Engineer: The target is a cereblon family protein from Dasania, possibly a single domain of it: MKTVDEMDFDSLLQGIDDGASPLVFCRCCHTPITSQHEQAIIGNNSHHRFTNPAGVNYHLRCFNNAHGCSITGPASEEYSWFAGYQWQLALCTECGEHLGWYYQYCRSSHSQRFFFGLIADRLMDQLG

The starting design is a 72-residue minibinder: MRRLTEAEAREFARQVYRRVKRRLGNFRDSKEFTKAVIEIYEEMMREGYRVRINLVVLWRLVREIARADAAQ

A model of the two together, with the target as the first chain:
């Protein structure tokens, strides 16, 4: 997702009671990224821990949608932590902080076609 | 009931922004801005506004209005 002018309002305005769901914020700039209502169970858990090829450890929280993220770069299956999914970078739309990855399933026959895996220690559940 | 149109969403965001501006004036603290948007949205809902909008979307619309206002 890029700028307000590039929003798909039909997709973004769907929702039953998003205003009542606790928000999740970018730790760096405090912009709303997603909500706890969007939490997704991928595999058997909504939380996952992975290490990238450079040895960096990540604790991911999975979400069905994260409208505060900008999805950027070419899709890649390289080193994908989720079998069958290609990934793209997910950045904070406001400050550009790398918040995680957007995952999209490569084949048509799958119940979870896409989700966001966001880096937990780059998010905040409360503004204080 | 019927879904919110883009025009309705942008008009609601303008109303939210006017209240944010009155409350904060010239603001530079991103946390303060975000808290104000959320608080004002909740206040407007208690006043009887019936606008069903995703708060992430609302925040982005209000932020764009704030940027445009600051540029002038």
């Amino acid at each position: 997702m890029k700028t307000v002018d590039e929003m798909d309002f039909d997709s973004l305005l769907q929702g039953i009671d998003d205003g009542a769901s606790p928000l999740v914020f970018c730790r760096c700039c405090h912009t709303p990224i997603t909500s706890q209502h969007e939490q997704a169970i991928i595999g058997n858990n909504s939380h996952h821990r992975f290490t990238n090829p450079a040895g960096v450890n990540y604790h991911l929280r999975c979400f069905n949608n994260a409208h505060g993220c900008s999805i950027t770069g070419p899709a890649s299956e390289e080193y994908s932590w989720f079998a069958g999914y290609q990934w793209q970078l997910a950045l904070c739309t406001e400050c550009g902080e790398h918040l995680g990855w957007y995952y999209q399933y490569c084949r048509s026959s799958h119940s979870q076609r896409f989700f966001f895996g966001l880096i937990a220690d780059r998010l905040m559940d409360q503004l204080g | 009931m019927r879904r919110l149109t883009e025009a309705e969403a942008r008009e609601f965001a303008r109303q939210v922004y006017r209240r944010v501006k009155r409350r904060l004036g010239n603001f530079r603290d991103s946390k303060e801005f975000t808290k104000a948007v959320i608080e004002i949205y909740e206040e407007m809902m208690r006043e009887g506004y019936r606008v069903r909008i995703n708060l992430v979307v609302l925040w982005r619309l209000v932020r764009e209005i704030a940027r445009a206002d600051a540029a002038q």

Where do they meet?

Analyst: Binder helix 1 lies against the target's Phe9. Helix 2 covers target Leu23, Phe25, His30, Pro32 and Leu127. Helix 3 spans target Val4, Met7, Leu12, Pro32 and His67, and forms salt bridges with target Glu94. All structures and binding effects here are computed by a model, not measured. Each trial starts from the parent sequence, the best design up to that point.

Engineer: What happens with Thr34→Tyr/Ile53→Met, in helix 2 and the loop before helix 3?

Analyst: The pair is disfavored by the calculation. Binder Thr34 fits against target Phe25, Pro32 and Leu127 and hydrogen-bonds to the His30 backbone, while binder Ile53 touches target Leu13. The variant has no reliable pose. Tyrosine may be too large for the threonine's place, but either substitution could be responsible.

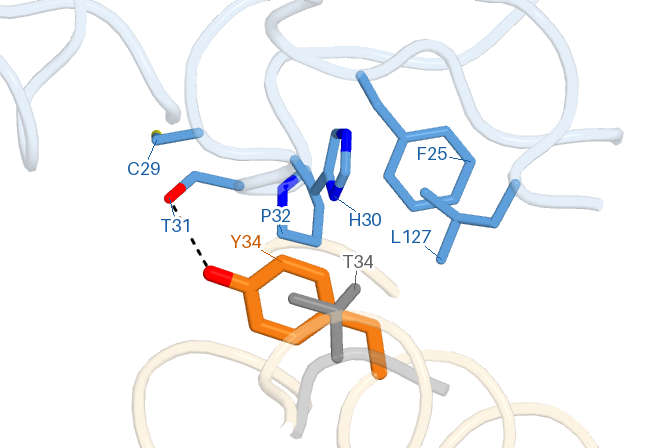
Thr34→Tyr near target Phe25, His30, Pro32 and Leu127, with the old side chain gray, the new one orange and target residues blue. Throughout, dashed lines are the polar contacts of just the one model drawn; the text follows the consensus of the predictions, so the two can differ.

Engineer: And Arg3→Tyr/Asn54→Ile/Arg60→Tyr, two in loops and one in helix 3?

Analyst: That variant is less likely to bind, by the model. In the parent, Arg3 pairs with target Asp10, Asn54 grazes target Leu12 and His67, and Arg60 hydrogen-bonds to the target backbone at Lys2 and His67. Three polar side chains go at once, and with no dependable placement of the variant, their effects can't be separated.

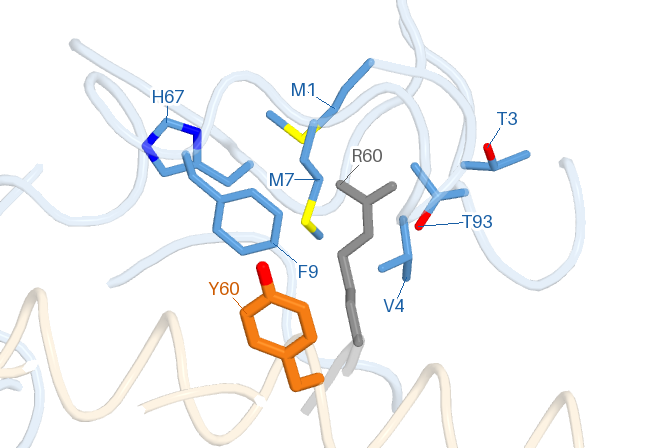
Arg60→Tyr, laid onto the earlier design's pose, near target Val4, Met7 and His67.

Engineer: What about Leu4→Ile/Glu6→Arg, in the opening loop and helix 1?

Analyst: The calculation is indifferent to it. Ile4 sits more firmly on target Leu13 than leucine does, and Arg6 rests on target Phe9, as glutamate does. Binder Leu61 also reaches target Val4, without any net gain. The parent stays.

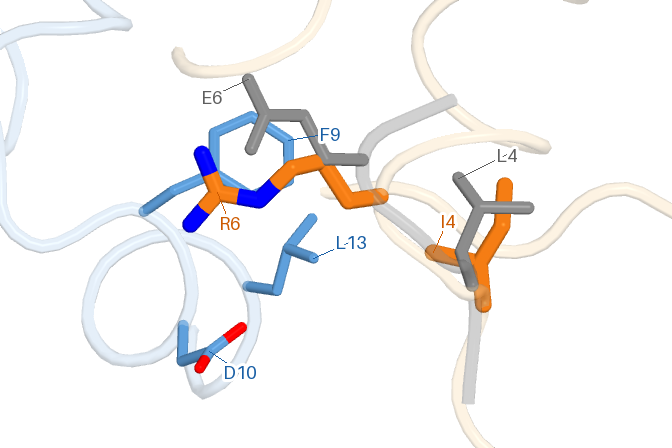
Glu6→Arg and Leu4→Ile beside target Phe9, Asp10 and Leu13.

Engineer: And Glu6→Arg alone?

Analyst: Again the prediction hardly moves, so it isn't kept. Either side chain can lay its carbon stem on target Phe9, which may be why reversing the charge matters so little. Elsewhere, binder Arg3 picks up target Gln14 and binder Val56 loses target Ile33.

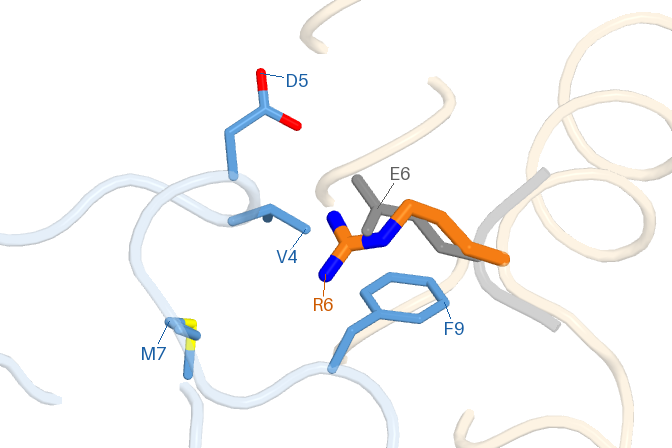
Glu6→Arg with target Val4, Asp5, Met7 and Phe9.

Engineer: How does Leu4→Tyr/Lys31→Gln/Arg63→Tyr fare, across the opening loop and helices 2 and 3?

Analyst: The calculation disfavors it. The parent's Leu4 only brushes target Leu13, but Lys31 lies along target His30 and Leu127, bonding to the latter's backbone, and Arg63 pairs with target Glu94. Removing two positive charges could hurt, but the model can't place the variant with confidence, so the cause is open.

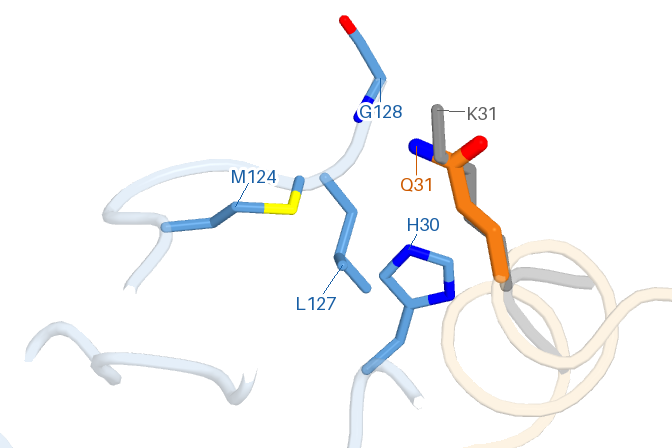
Lys31→Gln near target His30, Leu127 and Gly128.

Engineer: What does Arg60→Leu do in helix 3?

Analyst: It is favored by the calculation and enters the parent sequence. Leucine gives up arginine's hydrogen bonds to the target backbone at Lys2 and His67 but keeps the contact with target Met7. Binder Arg3 also gains target Gln14. A compact nonpolar group probably suits the methionine's surroundings, since burying a charge can cost more than its hydrogen bonds repay.

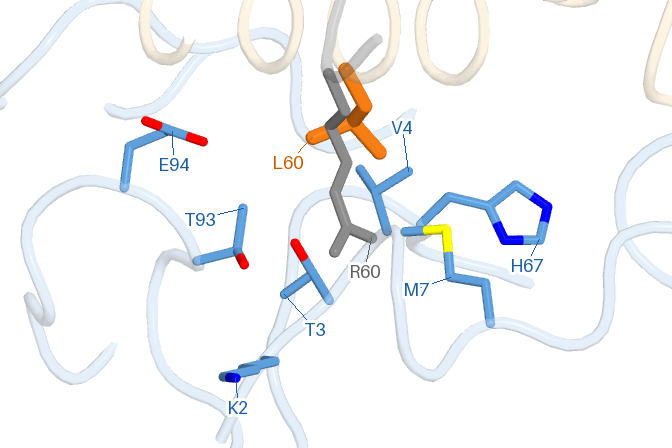
Arg60→Leu among target Lys2, Val4, Met7 and His67.

Engineer: What about Tyr41→Arg/Arg67→Tyr, in helices 2 and 3?

Analyst: By the model, this is less likely to bind. Tyr41 just reaches target Gly19, whereas Arg41 forms a salt bridge with target Asp17. Tyr67 still touches and hydrogen-bonds to target Glu94, but without the charge pairing. Binder Ile53 and Val57 gain contacts, while Ser30 loses its bond to target His30 and Leu60 loses target Met7. The new salt bridge apparently doesn't cover the losses.

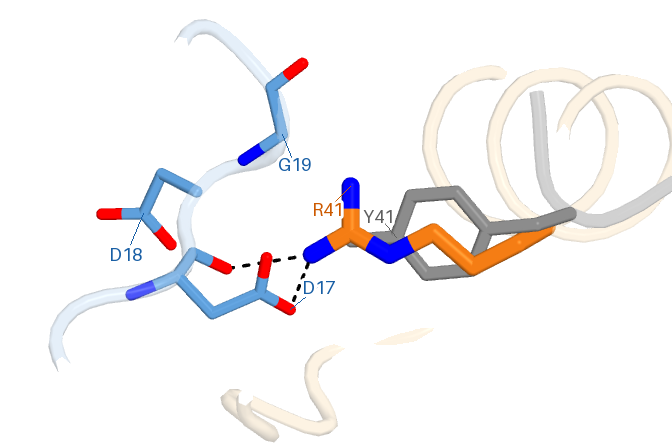
Tyr41→Arg near target Asp17, Asp18 and Gly19.

Engineer: And Ile53→Tyr by itself, in the loop?

Analyst: It is disfavored. In this parent, Ile53 only skims target Asp17 and Gly19, while tyrosine settles on target Leu13. That added contact doesn't explain the decline, though the loop may accommodate a large side chain poorly.

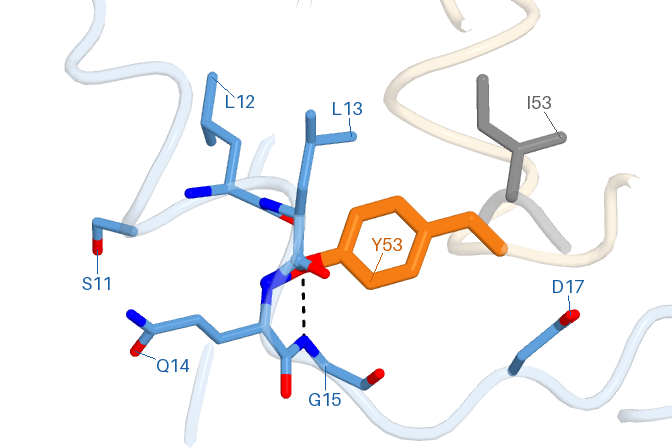
Ile53→Tyr beside target Leu12, Leu13 and Asp17.

Engineer: How about Lys31→Arg/Ile38→Val, both in helix 2?

Analyst: The model makes binding less likely. Arg31 keeps lysine's contacts and adds a hydrogen bond to target His30. Val38, one carbon smaller than isoleucine, loses target Phe25 and hardly reaches Leu23. Poorer coverage of that hydrophobic patch is a plausible cause, though the trial doesn't isolate it.

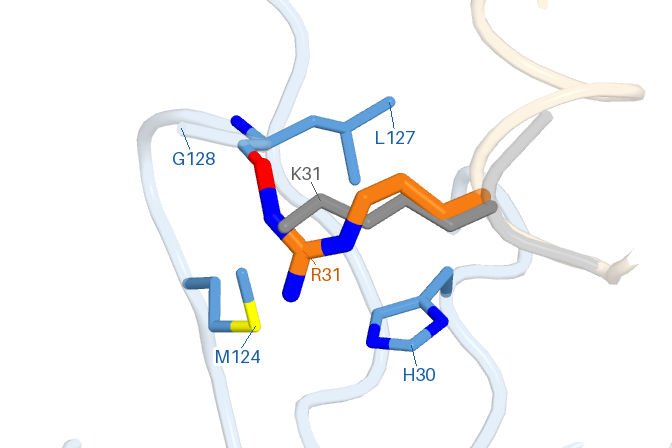
Lys31→Arg with target His30, Leu127 and Gly128.

Engineer: What does Thr34→His do in helix 2?

Analyst: It is strongly disfavored by the calculation, and no trustworthy pose emerges. Threonine offers a methyl group for the space among target Phe25, Pro32 and Leu127, and a hydroxyl for the His30 backbone. Both rings tried here, tyrosine and histidine, leave the pose uncertain, which suggests a tight size limit.

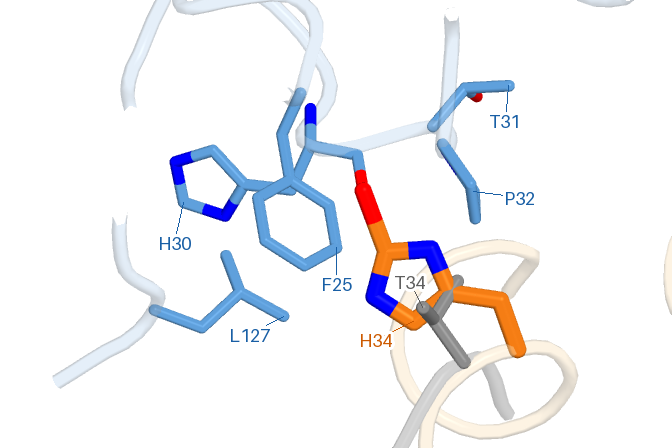
Thr34→His among target Phe25, His30, Pro32 and Leu127.

Engineer: And Arg63→Lys/Arg67→Lys in helix 3?

Analyst: This pair is more likely to bind, by the model, and both lysines are carried forward. The two arginines each form a salt bridge with target Glu94. Afterward Lys67 keeps one, and Lys63 simply leans on the glutamate. One charged partner may be enough, though the contacts don't show why lysines do better.

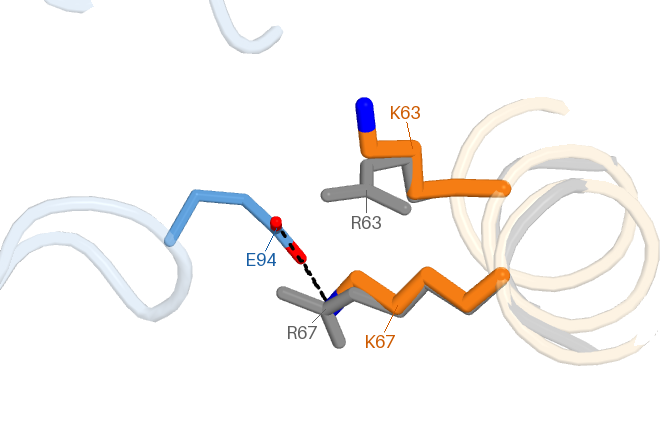
Arg67→Lys and Arg63→Lys beside target Glu94.

Engineer: What about Leu55→Gln/Val57→Met, at the start of helix 3?

Analyst: It comes out about level, so the parent stands. Gln55 rests on target Leu23 as leucine does. The longer Met57 keeps target Leu12 and His67 and adds Met7, and binder Tyr41 gains a hydrogen bond to target Asp17. These additions bring no clear predicted benefit.

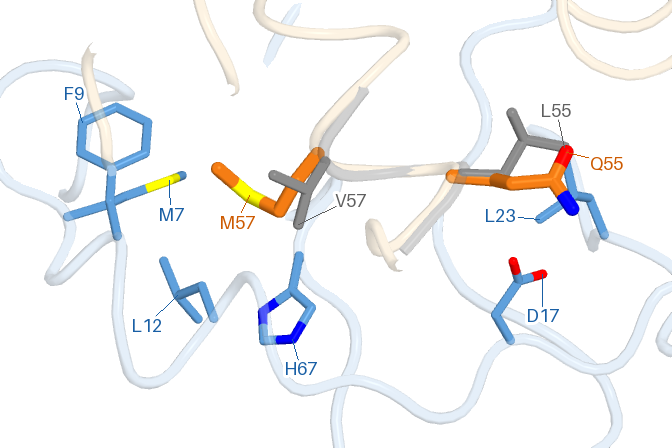
Val57→Met and Leu55→Gln with target Met7, Leu12, Leu23 and His67.

Engineer: How does Lys31→Arg/Lys35→Arg/Glu42→Ile do, all in helix 2?

Analyst: It is much less likely to bind, by the model. Both arginines keep target Leu127, and Arg31 again bonds to target His30. Ile42 loses glutamate's faint touch on target Ala20. Farther off, binder Arg10 and Leu61 both lose target Phe9, which may matter more. Arg31 has now appeared in two disfavored variants, but never alone.

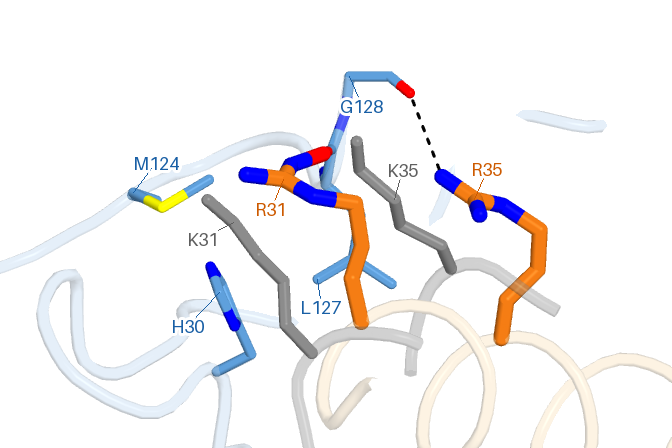
Lys31→Arg and Lys35→Arg near target His30, Leu127 and Gly128.

Engineer: And Ala9→Asn/Lys67→Ser, in helices 1 and 3?

Analyst: The calculation goes against it. Binder Ala9 lightly touches target Phe9 and Lys67 pairs with target Glu94, but neither replacement holds a lasting contact. The pose shifts, with binder Glu6 and Arg10 leaving target Phe9 and Val57 leaving target Leu12. Either the missing salt bridge or a polar group beside the phenyl ring could account for it.

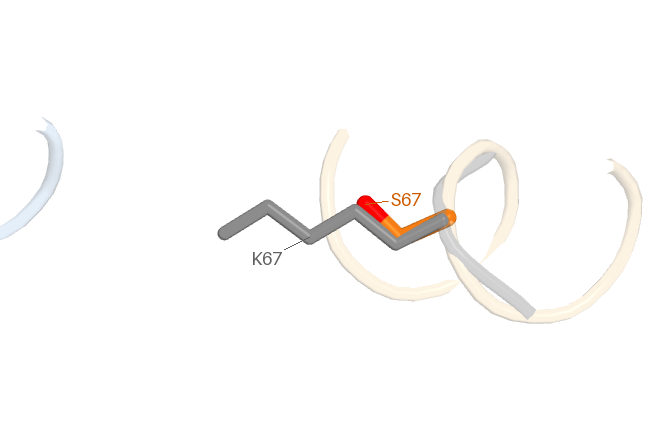
Lys67→Ser, with the old binder laid onto the new pose and no target residue close enough to draw.

Engineer: What about Ile53→Val/Glu64→Met, in the loop and helix 3?

Analyst: It is neither favored nor disfavored, and isn't kept. Val53 grazes target Leu13 and Asp17, as isoleucine does. Glu64 touches target Val4 but sits near the like charge of target Asp5. Methionine removes that repulsion yet finds no stable partner, so the effects may cancel.

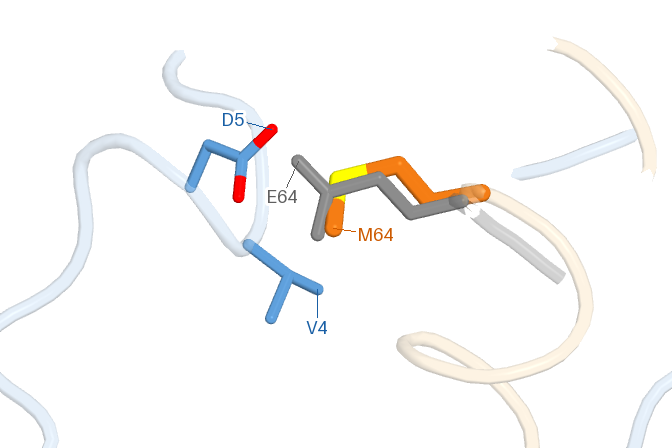
Glu64→Met near target Val4 and Asp5.

Engineer: And Leu55→Gln/Val57→Met/Glu64→Met together in helix 3?

Analyst: The calculation favors this combination, which becomes the parent sequence. Gln55 stays on target Leu23, and Met57 adds target Ser11 to Leu12 and His67. Met64 now nestles against target Lys2, Thr3, Val4 and Met7. Binder Ala9 gains target Phe9, Leu61 gains target Met7, and Arg10 bonds to the target's Val4 backbone. Each substitution appeared earlier in a neutral trial, so they seem to cooperate in holding the target's N-terminal stretch.

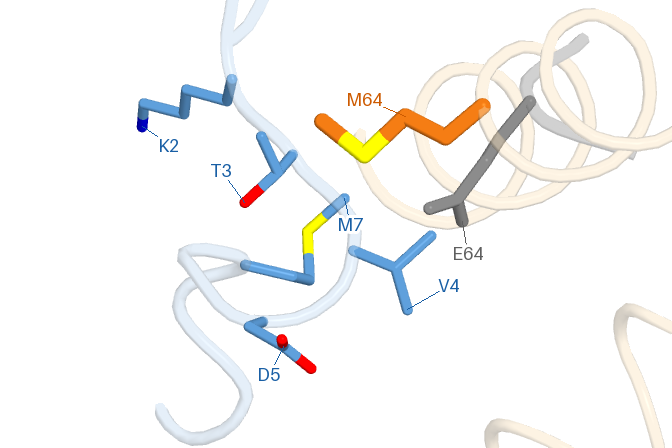
Glu64→Met with target Lys2, Thr3, Val4, Asp5 and Met7.

Engineer: What happens with Arg52→Gln/Asn54→Gln/Gln55→His, where the loop enters helix 3?

Analyst: It is heavily disfavored. In the parent, Arg52 brushes target Leu13 and Gly15, Asn54 lies against target Leu12 with a backbone-to-backbone hydrogen bond, and Gln55 covers target Leu23. The variant can't be positioned reliably. Asparagine often stabilizes the start of a helix, so replacing it might disturb this junction, but the other changes may contribute.

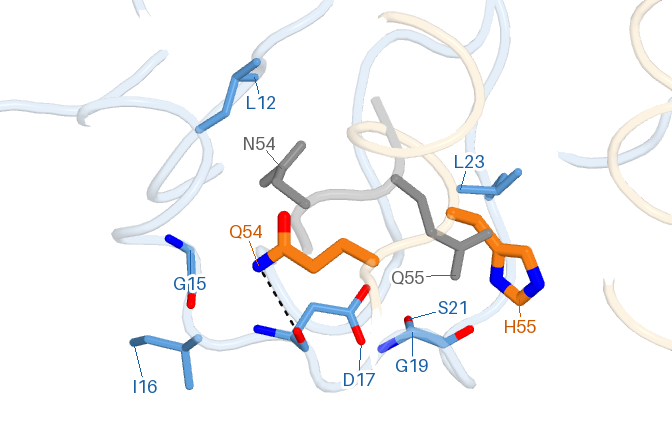
Asn54→Gln and Gln55→His near target Leu12, Gly15 and Leu23.

Engineer: How about Thr34→Val/Met57→Val, in helices 2 and 3?

Analyst: Binding becomes far less likely, by the model. Valine matches threonine's shape and keeps target Phe25, Pro32 and Leu127, but has no hydroxyl for the His30 backbone. Val57 loses target Ser11. Binder Ser30 also loses its bond to target His30, and Arg10 lets go of target Val4, despite small gains at binder Arg3 and Lys63. Size alone may not suffice at binder position 34, although the reversal at 57 could share the blame.

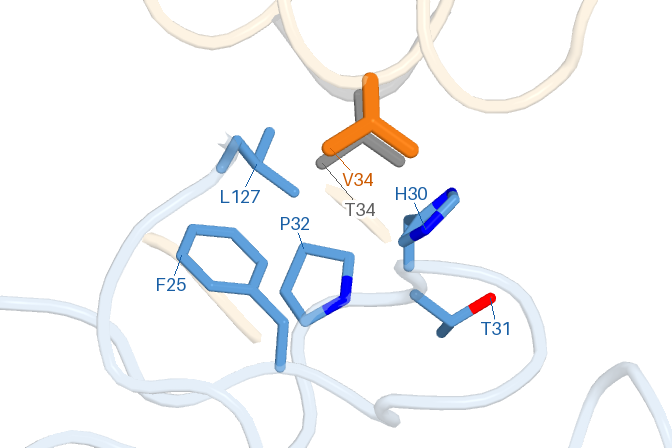
Thr34→Val among target Phe25, His30, Pro32 and Leu127.

Engineer: And Tyr41→Phe/Ile53→Val, in helix 2 and the loop?

Analyst: The pair is favored by the calculation and is kept. Tyr41 only grazes target Asp17, whereas Phe41 rests on target Gly19. Val53 keeps isoleucine's contact with target Leu12. Binder Arg3 gains a bond to the target's Leu13 backbone, and Met57 reaches target Asp8. The slightly smaller side chains may let the target's loop settle closer, but neither earns the credit alone.

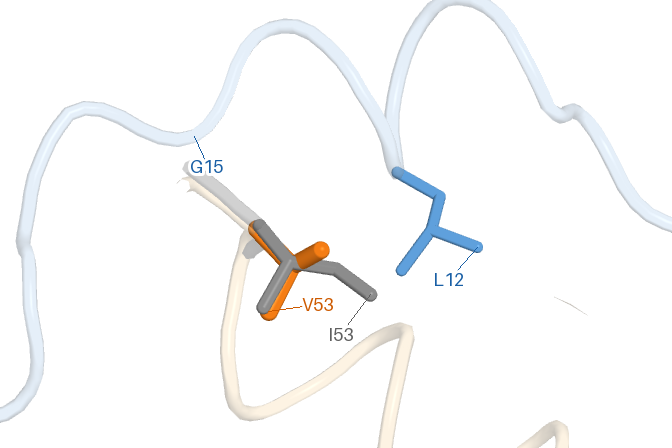
Ile53→Val beside target Leu12 and Gly15.

Engineer: Which design is best overall?

Analyst: The one carrying Tyr41→Phe/Ile53→Val/Leu55→Gln/Val57→Met/Arg60→Leu/Arg63→Lys/Glu64→Met/Arg67→Lys. By the model, it is far more likely to bind than the starting design, and its predicted interface is confident. Its sequence is: MRRLTEAEAREFARQVYRRVKRRLGNFRDSKEFTKAVIEIFEEMMREGYRVRVNQVMLWLLVKMIAKADAAQ

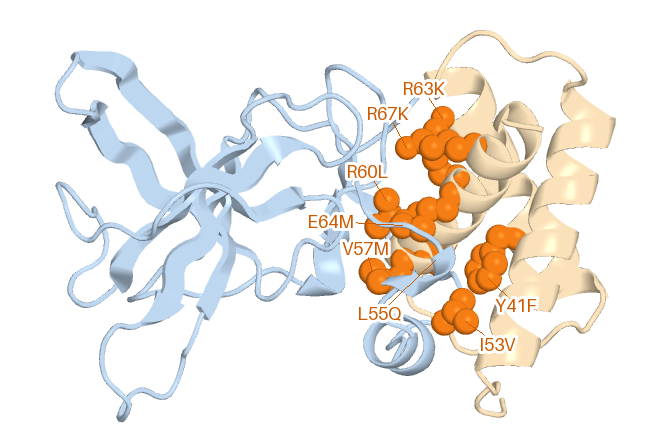
The whole final complex, with the target pale blue, the binder pale orange and the side chains that differ from the start as orange spheres.

Engineer: So what does this target want from a binder?

Analyst: In helix 2, the predictions favor a small, hydrogen-bonding threonine at binder position 34, set among target Phe25, Pro32 and Leu127. Around it, they support keeping Ile38 over target Leu23 and Phe25, Ser30 and Lys31 at target His30, and phenylalanine at 41 against target Gly19.

In helix 3, they favor leucine at 60 and flexible, nonpolar methionines at 57 and 64, the latter two as part of a combination. With binder Leu61, the methionines cover target Val4, Met7, Phe9 and Leu12. Binder Val56 and Trp59, never varied, hold target Pro32. Lysines at 63 and 67 suit target Glu94, with the salt bridge coming from 67. In the preceding loop, the favored design has a compact valine at 53 and keeps Asn54.

The predictions argue against rings at binder position 34 and tyrosine at 53. Less directly, they argue against shortening Ile38, removing the charge at 67, or loosening the hold on target Phe9. An extra salt bridge or hydrogen bond is no guarantee, since several variants gain one and are still disfavored.